# Fitting a nanobody to a Fic family protein

The site on this Fic family protein from Bacteroidota poses a problem of mixed chemistry. Its helices expose leucines, isoleucines and aromatic rings right beside charged side chains, so a binder has to cover greasy surface without leaving a buried charge unpaired.

Target sequence: MITLIQAEKIHNILIDSFGGTKGIRDQGGLMSALSRPFQTFEGSDLYITVIEKAAALIESLINKHPFIDGNKRTGYVLMRLLLLDNGRALFQVSNQPL

Starting nanobody (VHH): QVQLQESGGGLVQAGGSLRLSCAASGTTSDVLYTGWYRQAPGKQREWVAGILVSGRTSYADFVKGRFTISRDNAKNTVFLQMNSLKPEDTAVYYCNRLDVDQLGGDFPWGKGTQVTVSS

All structures and binding outcomes here are computed by a model, not measured. Residues are numbered sequentially along each chain, not by an antibody scheme. Every substitution is in the binder, and each trial builds on the running best, initially the starting design.

## Trial 1: Tyr33 to Asp, Gly104 to Ser

Problem: What happens when Tyr33 becomes Asp and Gly104 becomes Ser?

Solution: The variant scores far below the starting design, and the model cannot place it reliably. Tyr33, in CDR1, lies against target Leu81, Leu84 and Asp85, while Gly104 in CDR3 only grazes the target. A short acid probably suits those leucines and their acidic neighbour poorly, though either substitution could contribute.

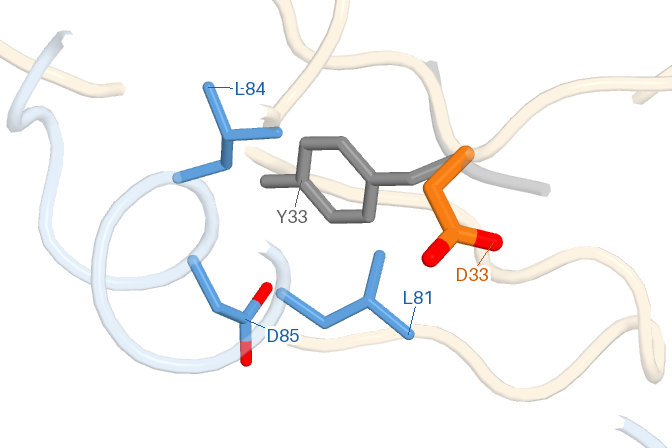
Tyr33 to Asp, overlaid on the earlier pose, with the old side chain gray, the new one orange and target Leu81, Leu84 and Asp85 blue. These views use one predicted model apiece and draw its polar contacts as dashes; only those that persist from model to model count as bonds in the text.

## Trial 2: Val100 to Met, Gly105 to Thr

Problem: How does CDR3 respond to Met at 100 and Thr at 105?

Solution: Predicted binding falls sharply, leaving no dependable pose. In the running best, Val100 touches target Phe18, and Gly105 skims Arg80 and Gln92. Both replacements add bulk, which the loop may struggle to accommodate.

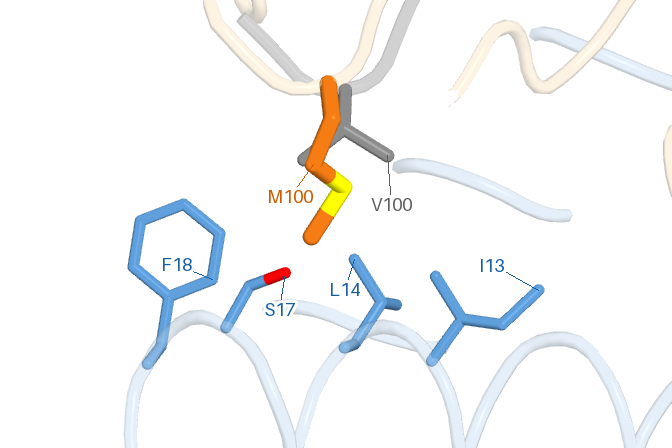
Val100 to Met, with target Ile13, Leu14, Ser17 and Phe18.

## Trial 3: Leu103 to Ile, Gly104 to Thr

Problem: What do two beta-branched residues, Ile103 and Thr104, do in CDR3?

Solution: They are predicted to boost binding, and both carry forward. Ile103 keeps leucine's contacts with target Phe18, Arg73 and Val77 and its backbone hydrogen bond to Arg80, but drops the one to Tyr76. Thr104 stays peripheral, and binder Val100 moves from target Phe18 to Ile13. These contacts do not clearly explain the gain.

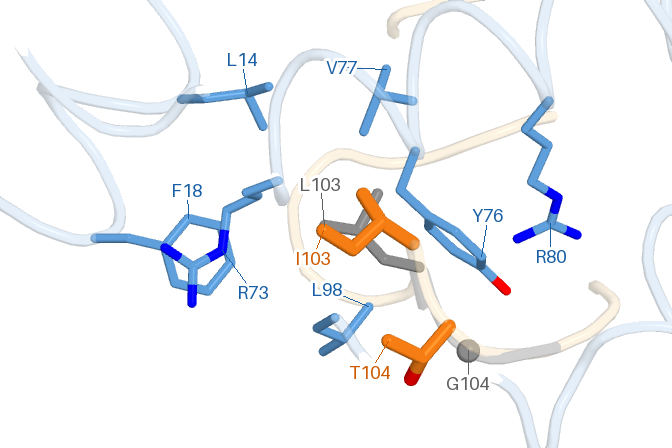
Leu103 to Ile and Gly104 to Thr, with target Phe18, Arg73, Tyr76, Val77 and Arg80.

## Trial 4: Leu32 to Phe, Thr104 to Asp

Problem: How does an aromatic Phe32 fare alongside an acidic Asp104?

Solution: The pair scores below the running best. In CDR1, Leu32 touches only target Ile13, whereas Phe32 also reaches Ile10, Leu14 and Val77. Asp104 remains at the margin. The broader hydrophobic contact leaves the decline unexplained.

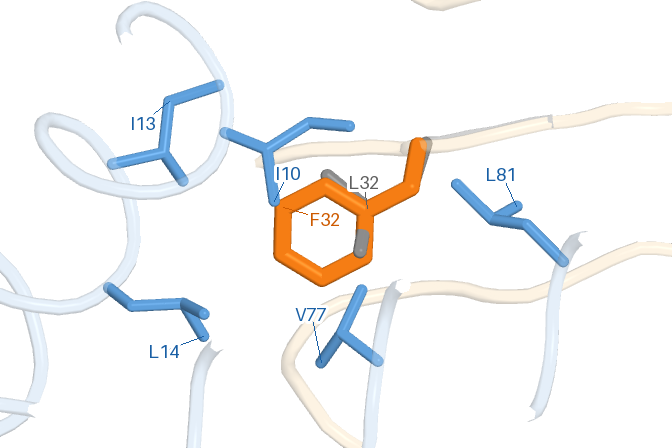
Leu32 to Phe, with target Ile10, Ile13, Leu14 and Val77.

## Trial 5: Val100 to Ile, Gly105 to Phe

Problem: What follows from a greasier CDR3, with Ile100 and Phe105?

Solution: By the model, this variant is far less likely to bind. Ile100 extends from target Ile13 to Leu14, Ser17 and Phe18, and Phe105 retains glycine's backbone bond to Arg80. However, binder Leu98 loses target Leu84 and binder Asp106 loses its packing against Phe91, suggesting that the bulk disturbs the loop.

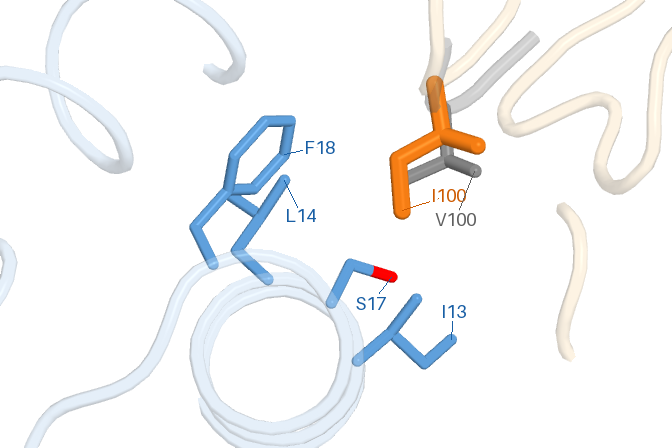
Val100 to Ile, with target Ile13, Leu14, Ser17 and Phe18.

## Trial 6: Ser54 to Asn, Ile103 to Ser

Problem: What is the effect of Asn54 in CDR2 with Ser103 in CDR3?

Solution: The design scores far lower, with no trustworthy placement. Ser54 only brushes target Gln6 and Lys9, but Ile103 nestles among Phe18, Arg73 and Val77. Small, polar serine plausibly leaves that patch unfilled, although Asn54 may share the blame.

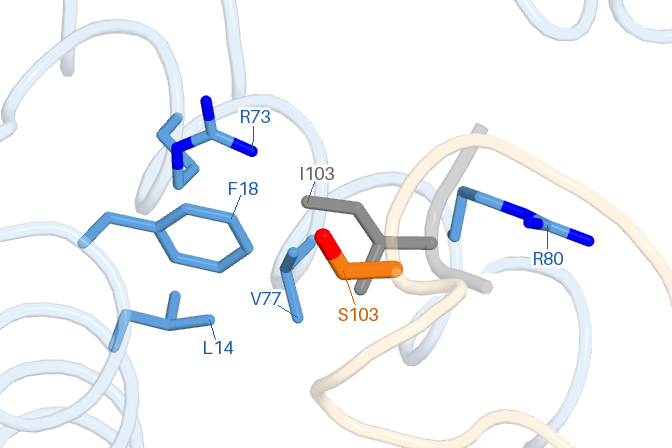
Ile103 to Ser, with target Leu14, Phe18, Arg73 and Val77.

## Trial 7: Thr104 to Tyr, Asp106 to Glu

Problem: How does CDR3 fare with Tyr at 104 and the longer acid Glu at 106?

Solution: It scores above the running best, and this variant takes over. Tyr104 rests against target Tyr76, which threonine hardly reaches. Glu106 keeps the packing and hydrogen bond with target Phe91 but gives up the Arg80 salt bridge. The new aromatic contact may outweigh that loss.

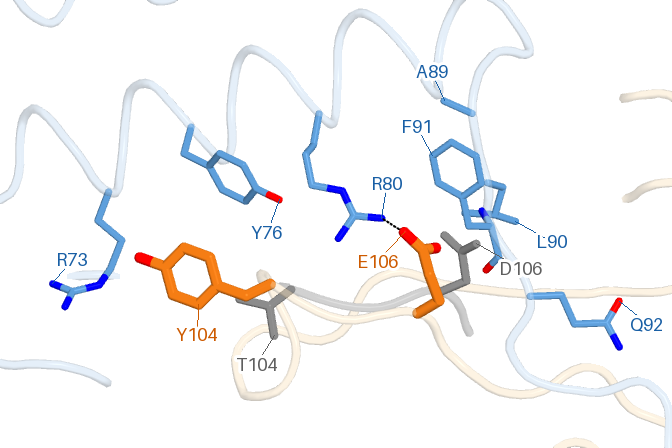
Thr104 to Tyr and Asp106 to Glu, with target Tyr76, Arg80 and Phe91.

## Trial 8: Ile103 to Trp, Glu106 to Asp

Problem: What if Ile103 grows to Trp while Glu106 returns to Asp?

Solution: The combination is predicted to diminish binding. Trp103 trades target Leu14 for Tyr76, which binder Tyr104 loses. Asp106 recovers the salt bridge to target Arg80 but leaves Phe91. The large indole may be displacing its neighbour.

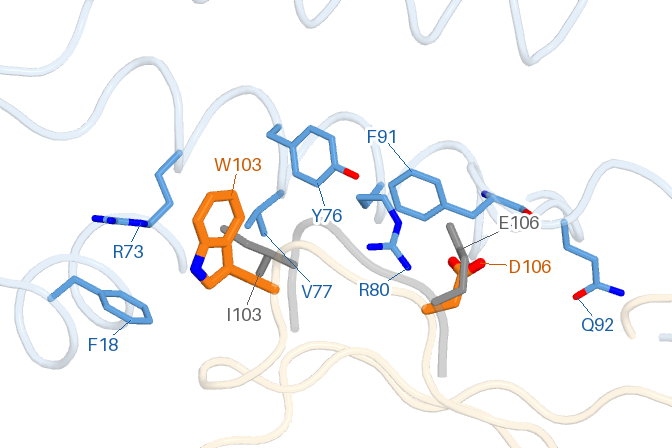
Ile103 to Trp and Glu106 to Asp, with target Phe18, Tyr76, Arg80 and Phe91.

## Trial 9: Leu52 to Tyr, Glu106 to Trp

Problem: What do two more aromatics, Tyr52 and Trp106, bring?

Solution: The model rates the variant less likely to bind. Tyr52 in CDR2 keeps target Leu81 and adds a hydrogen bond to Asp85. Trp106 touches target Gln92 instead of packing and bonding with Phe91, an exchange that may cost more than the new bond returns.

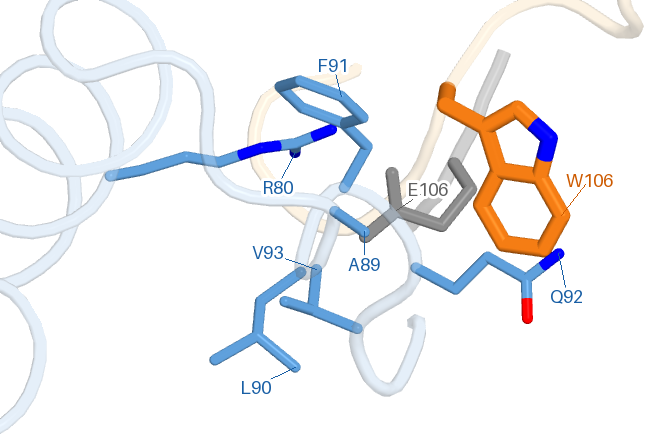
Glu106 to Trp, with target Arg80, Phe91 and Gln92.

## Trial 10: Tyr33 to Glu, Ser54 to Gly

Problem: How does the design respond to Glu33 and Gly54?

Solution: It scores below the running best. Glu33 keeps target Leu81 but loses Leu84 and brings a negative charge near Asp85. Binder Arg56 and Ser58 lose their bonds to that aspartate, consistent with repulsion unsettling the area. Gly54 also forfeits serine's hydrogen bond to target Gln6.

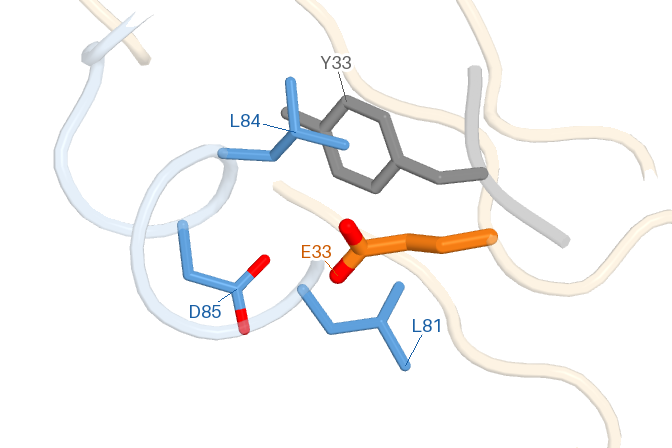
Tyr33 to Glu, with target Leu81, Leu84 and Asp85.

## Trial 11: Ser29 to Ala, Ser54 to Thr

Problem: What comes of replacing two serines with Ala29 and Thr54?

Solution: Predicted binding improves, and both substitutions join the running best. Position 29 in CDR1 has no steady contact either way. Thr54 preserves the packing and hydrogen bond with target Gln6, while binder Ser58 gains a bond to the Asp85 backbone. CDR2 may settle more favorably, but neither substitution can be credited alone.

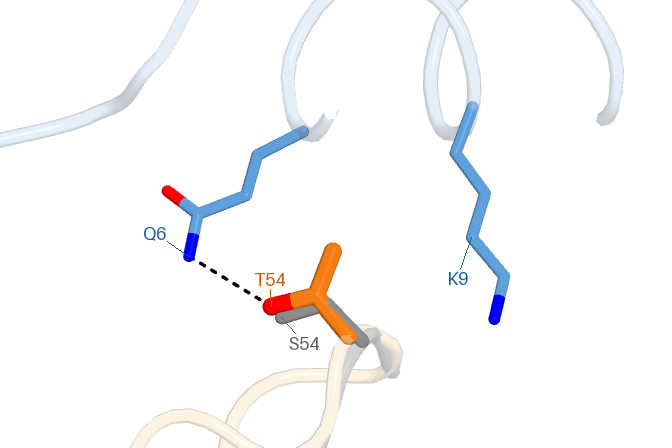
Ser54 to Thr, with target Gln6 and Lys9.

## Trial 12: Thr54 to Ile, Gln102 to Asn

Problem: What happens with a nonpolar Ile54 and a shorter Asn102?

Solution: The variant scores about level, so the running best stays. Ile54 loses the hydrogen bond to target Gln6 but lies against both Gln6 and Lys9, perhaps an even trade. Either amide at 102 in CDR3 only grazes target Arg80.

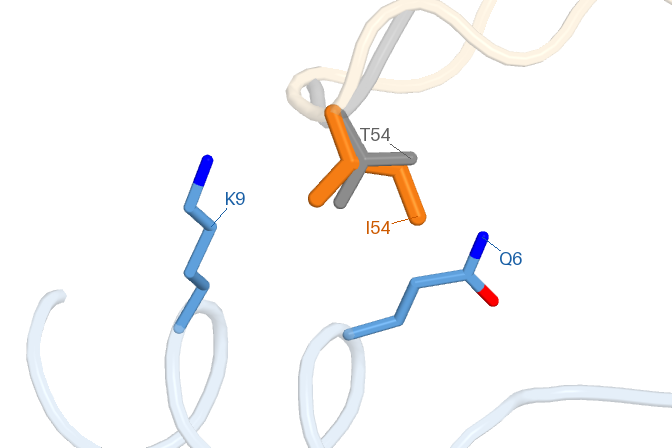
Thr54 to Ile, with target Gln6 and Lys9.

## Trial 13: Leu32 to Arg, Arg56 to Thr

Problem: What if Arg32 adds a charge to CDR1 while Thr56 removes one from CDR2?

Solution: Binding becomes far less likely, by the model, and no reliable pose emerges. Leu32 covers target Ile13, an unpromising partner for a charge. Arg56 bonds to the target's Met1 backbone and forms a salt bridge with Asp85, which threonine cannot make. Either change could explain the drop.

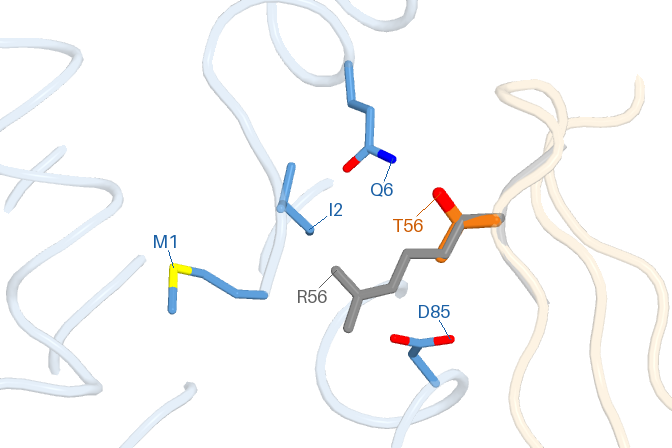
Arg56 to Thr, overlaid on the earlier pose, with target Met1, Gln6 and Asp85.

## Trial 14: Tyr33 to Arg, Ser58 to Ala

Problem: How do Arg33 and, in CDR2, Ala58 fare together?

Solution: They are predicted to diminish binding. Arg33 keeps tyrosine's contacts and adds a salt bridge to target Asp85, but binder Arg56 loses its own. Ala58 lacks the hydroxyl for bonding to Asp85 and meets target Arg88 and Ala89 as the pose shifts. One new charge pair apparently cannot replace the old network.

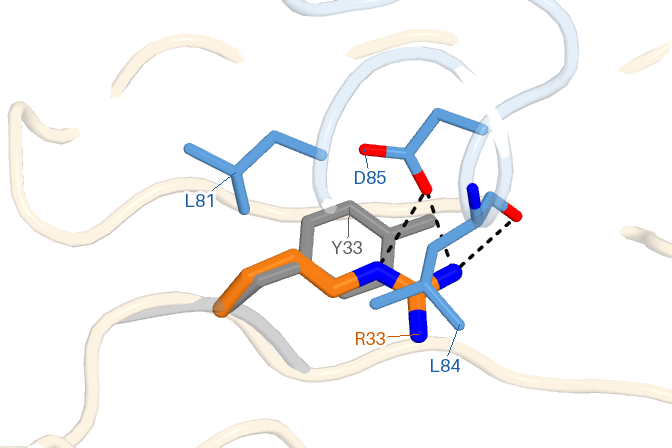
Tyr33 to Arg, with the old binder overlaid on the new pose and target Leu81, Leu84 and Asp85.

## Trial 15: Leu32 to Tyr, Arg56 to Ser

Problem: What results from a larger Tyr32 and a smaller Ser56?

Solution: The pair scores far below the running best. Tyr32 adds target Ile10, Val77 and a bond to the Leu14 backbone, while Ser56 exchanges Met1 and Asp85 for Gln6. The pose shifts, and binder Ile103 loses target Phe18 and Arg73. Those losses probably outweigh the local gains.

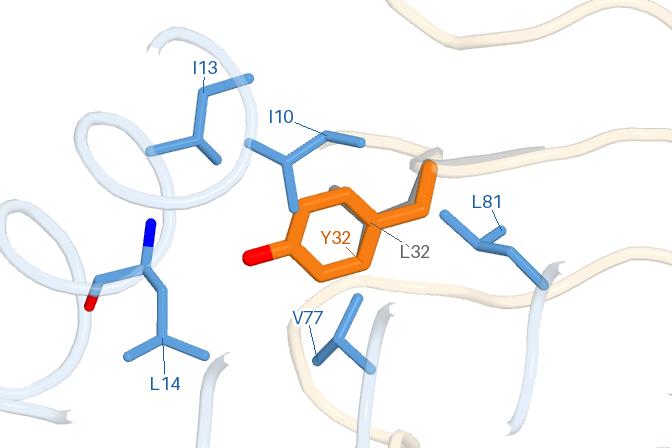
Leu32 to Tyr, with the old binder overlaid on the new pose and target Ile10, Ile13, Leu14 and Val77.

## Trial 16: Asn96 to His, Ile103 to Met

Problem: How does CDR3 take His96 and a flexible Met103?

Solution: Modelled binding drops steeply. His96 skims target Leu84 and Ala89, where asparagine has no steady contact. Met103 keeps most of isoleucine's partners but loses target Leu14. Binder Leu32 and Arg56 also lose Ile13 and the Asp85 salt bridge respectively, hinting at a disturbance beyond CDR3.

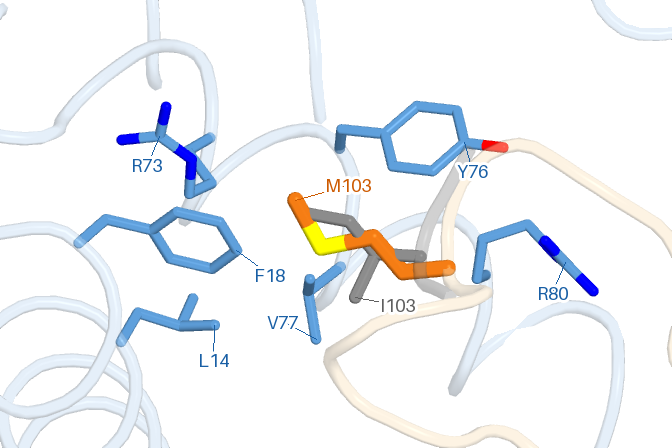
Ile103 to Met, with target Leu14, Phe18, Arg73 and Val77.

## Trial 17: Asp30 to Asn, Arg56 to Lys

Problem: What do the conservative substitutions Asn30 and Lys56 do?

Solution: Predicted binding is essentially unchanged, and neither is kept. Asn30 in CDR1 still touches target Ile13. Lys56 loses Met1 but retains the Asp85 salt bridge, suggesting that positive charge is the more important feature here.

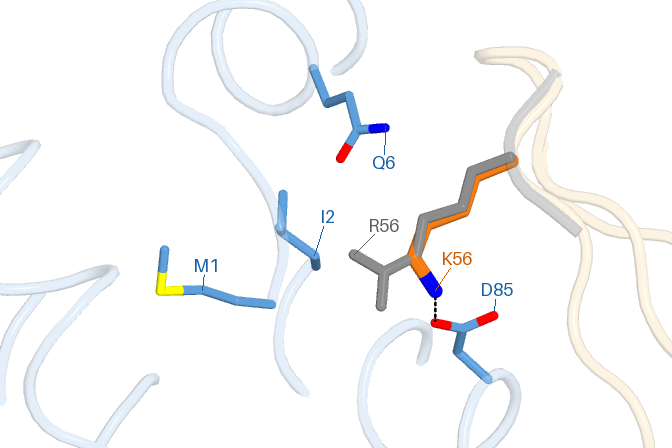
Arg56 to Lys, with target Met1, Gln6 and Asp85.

## Trial 18: Leu32 to Val, Gly105 to Leu

Problem: What if Leu32 shrinks to Val while Gly105 grows to Leu?

Solution: The variant scores far lower. Val32 touches target Leu81 instead of Ile13, and Leu105 keeps the backbone bond to Arg80. Binder Asp30 and Val100 lose target Ile13 and Ser17 respectively. Every replacement of Gly105 accompanies a large drop, so the loop may need glycine's smallness or flexibility.

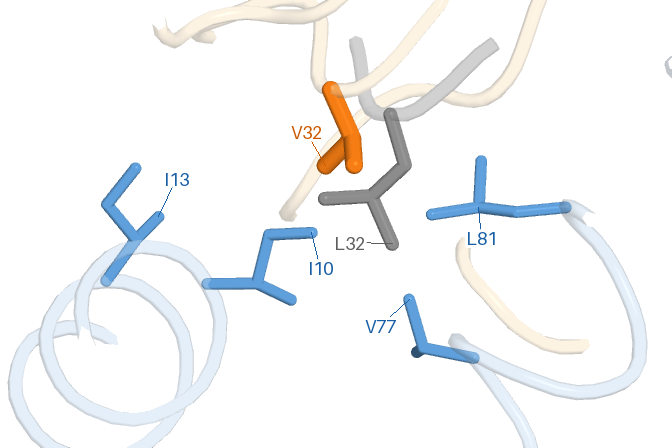
Leu32 to Val, with target Ile10, Ile13, Val77 and Leu81.

## The resulting design

The overall best comes from trial 11 and scores far above the start, with a confidently predicted interface. It carries Ser29 to Ala, Ser54 to Thr, Leu103 to Ile, Gly104 to Tyr and Asp106 to Glu.

Final sequence: QVQLQESGGGLVQAGGSLRLSCAASGTTADVLYTGWYRQAPGKQREWVAGILVTGRTSYADFVKGRFTISRDNAKNTVFLQMNSLKPEDTAVYYCNRLDVDQIYGEFPWGKGTQVTVSS

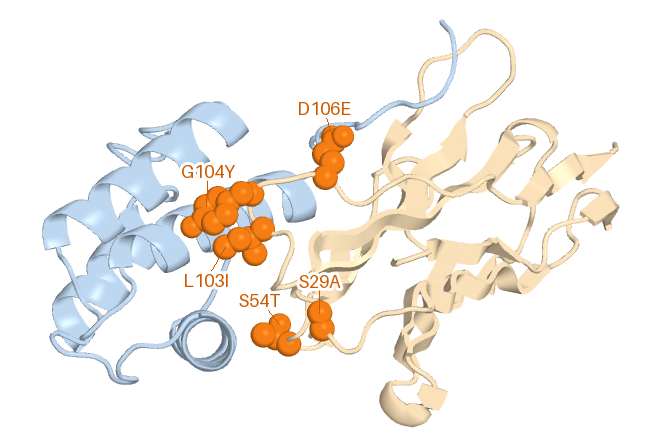
The final complex, with the target pale blue, the binder pale orange and side chains that differ from the start as orange spheres.

## What this target wants from a binder

Because substitutions come in pairs, preferences at single positions are inferences. On the hydrophobic surface, the predictions favor moderate aliphatic side chains: binder Leu32 and Val100 around target Ile13, and Ile103 against Leu14, Phe18 and Val77. They favor binder Tyr33 over target Leu81 and Leu84, Tyr104 beside Tyr76, and Glu106 against Phe91, with Gly105 bonding through its backbone to Arg80.

Around target Asp85, they favor a positive residue at binder position 56 and a hydroxyl at 58. Position 54, beside target Gln6, accepts Thr or Ile.

The predictions argue against an acid at 33, a side chain at 105, a small neutral residue at 56, and Ser, Trp or Met at 103. They also discourage adding bulk merely to reach more surface, since new contacts here often come with losses elsewhere.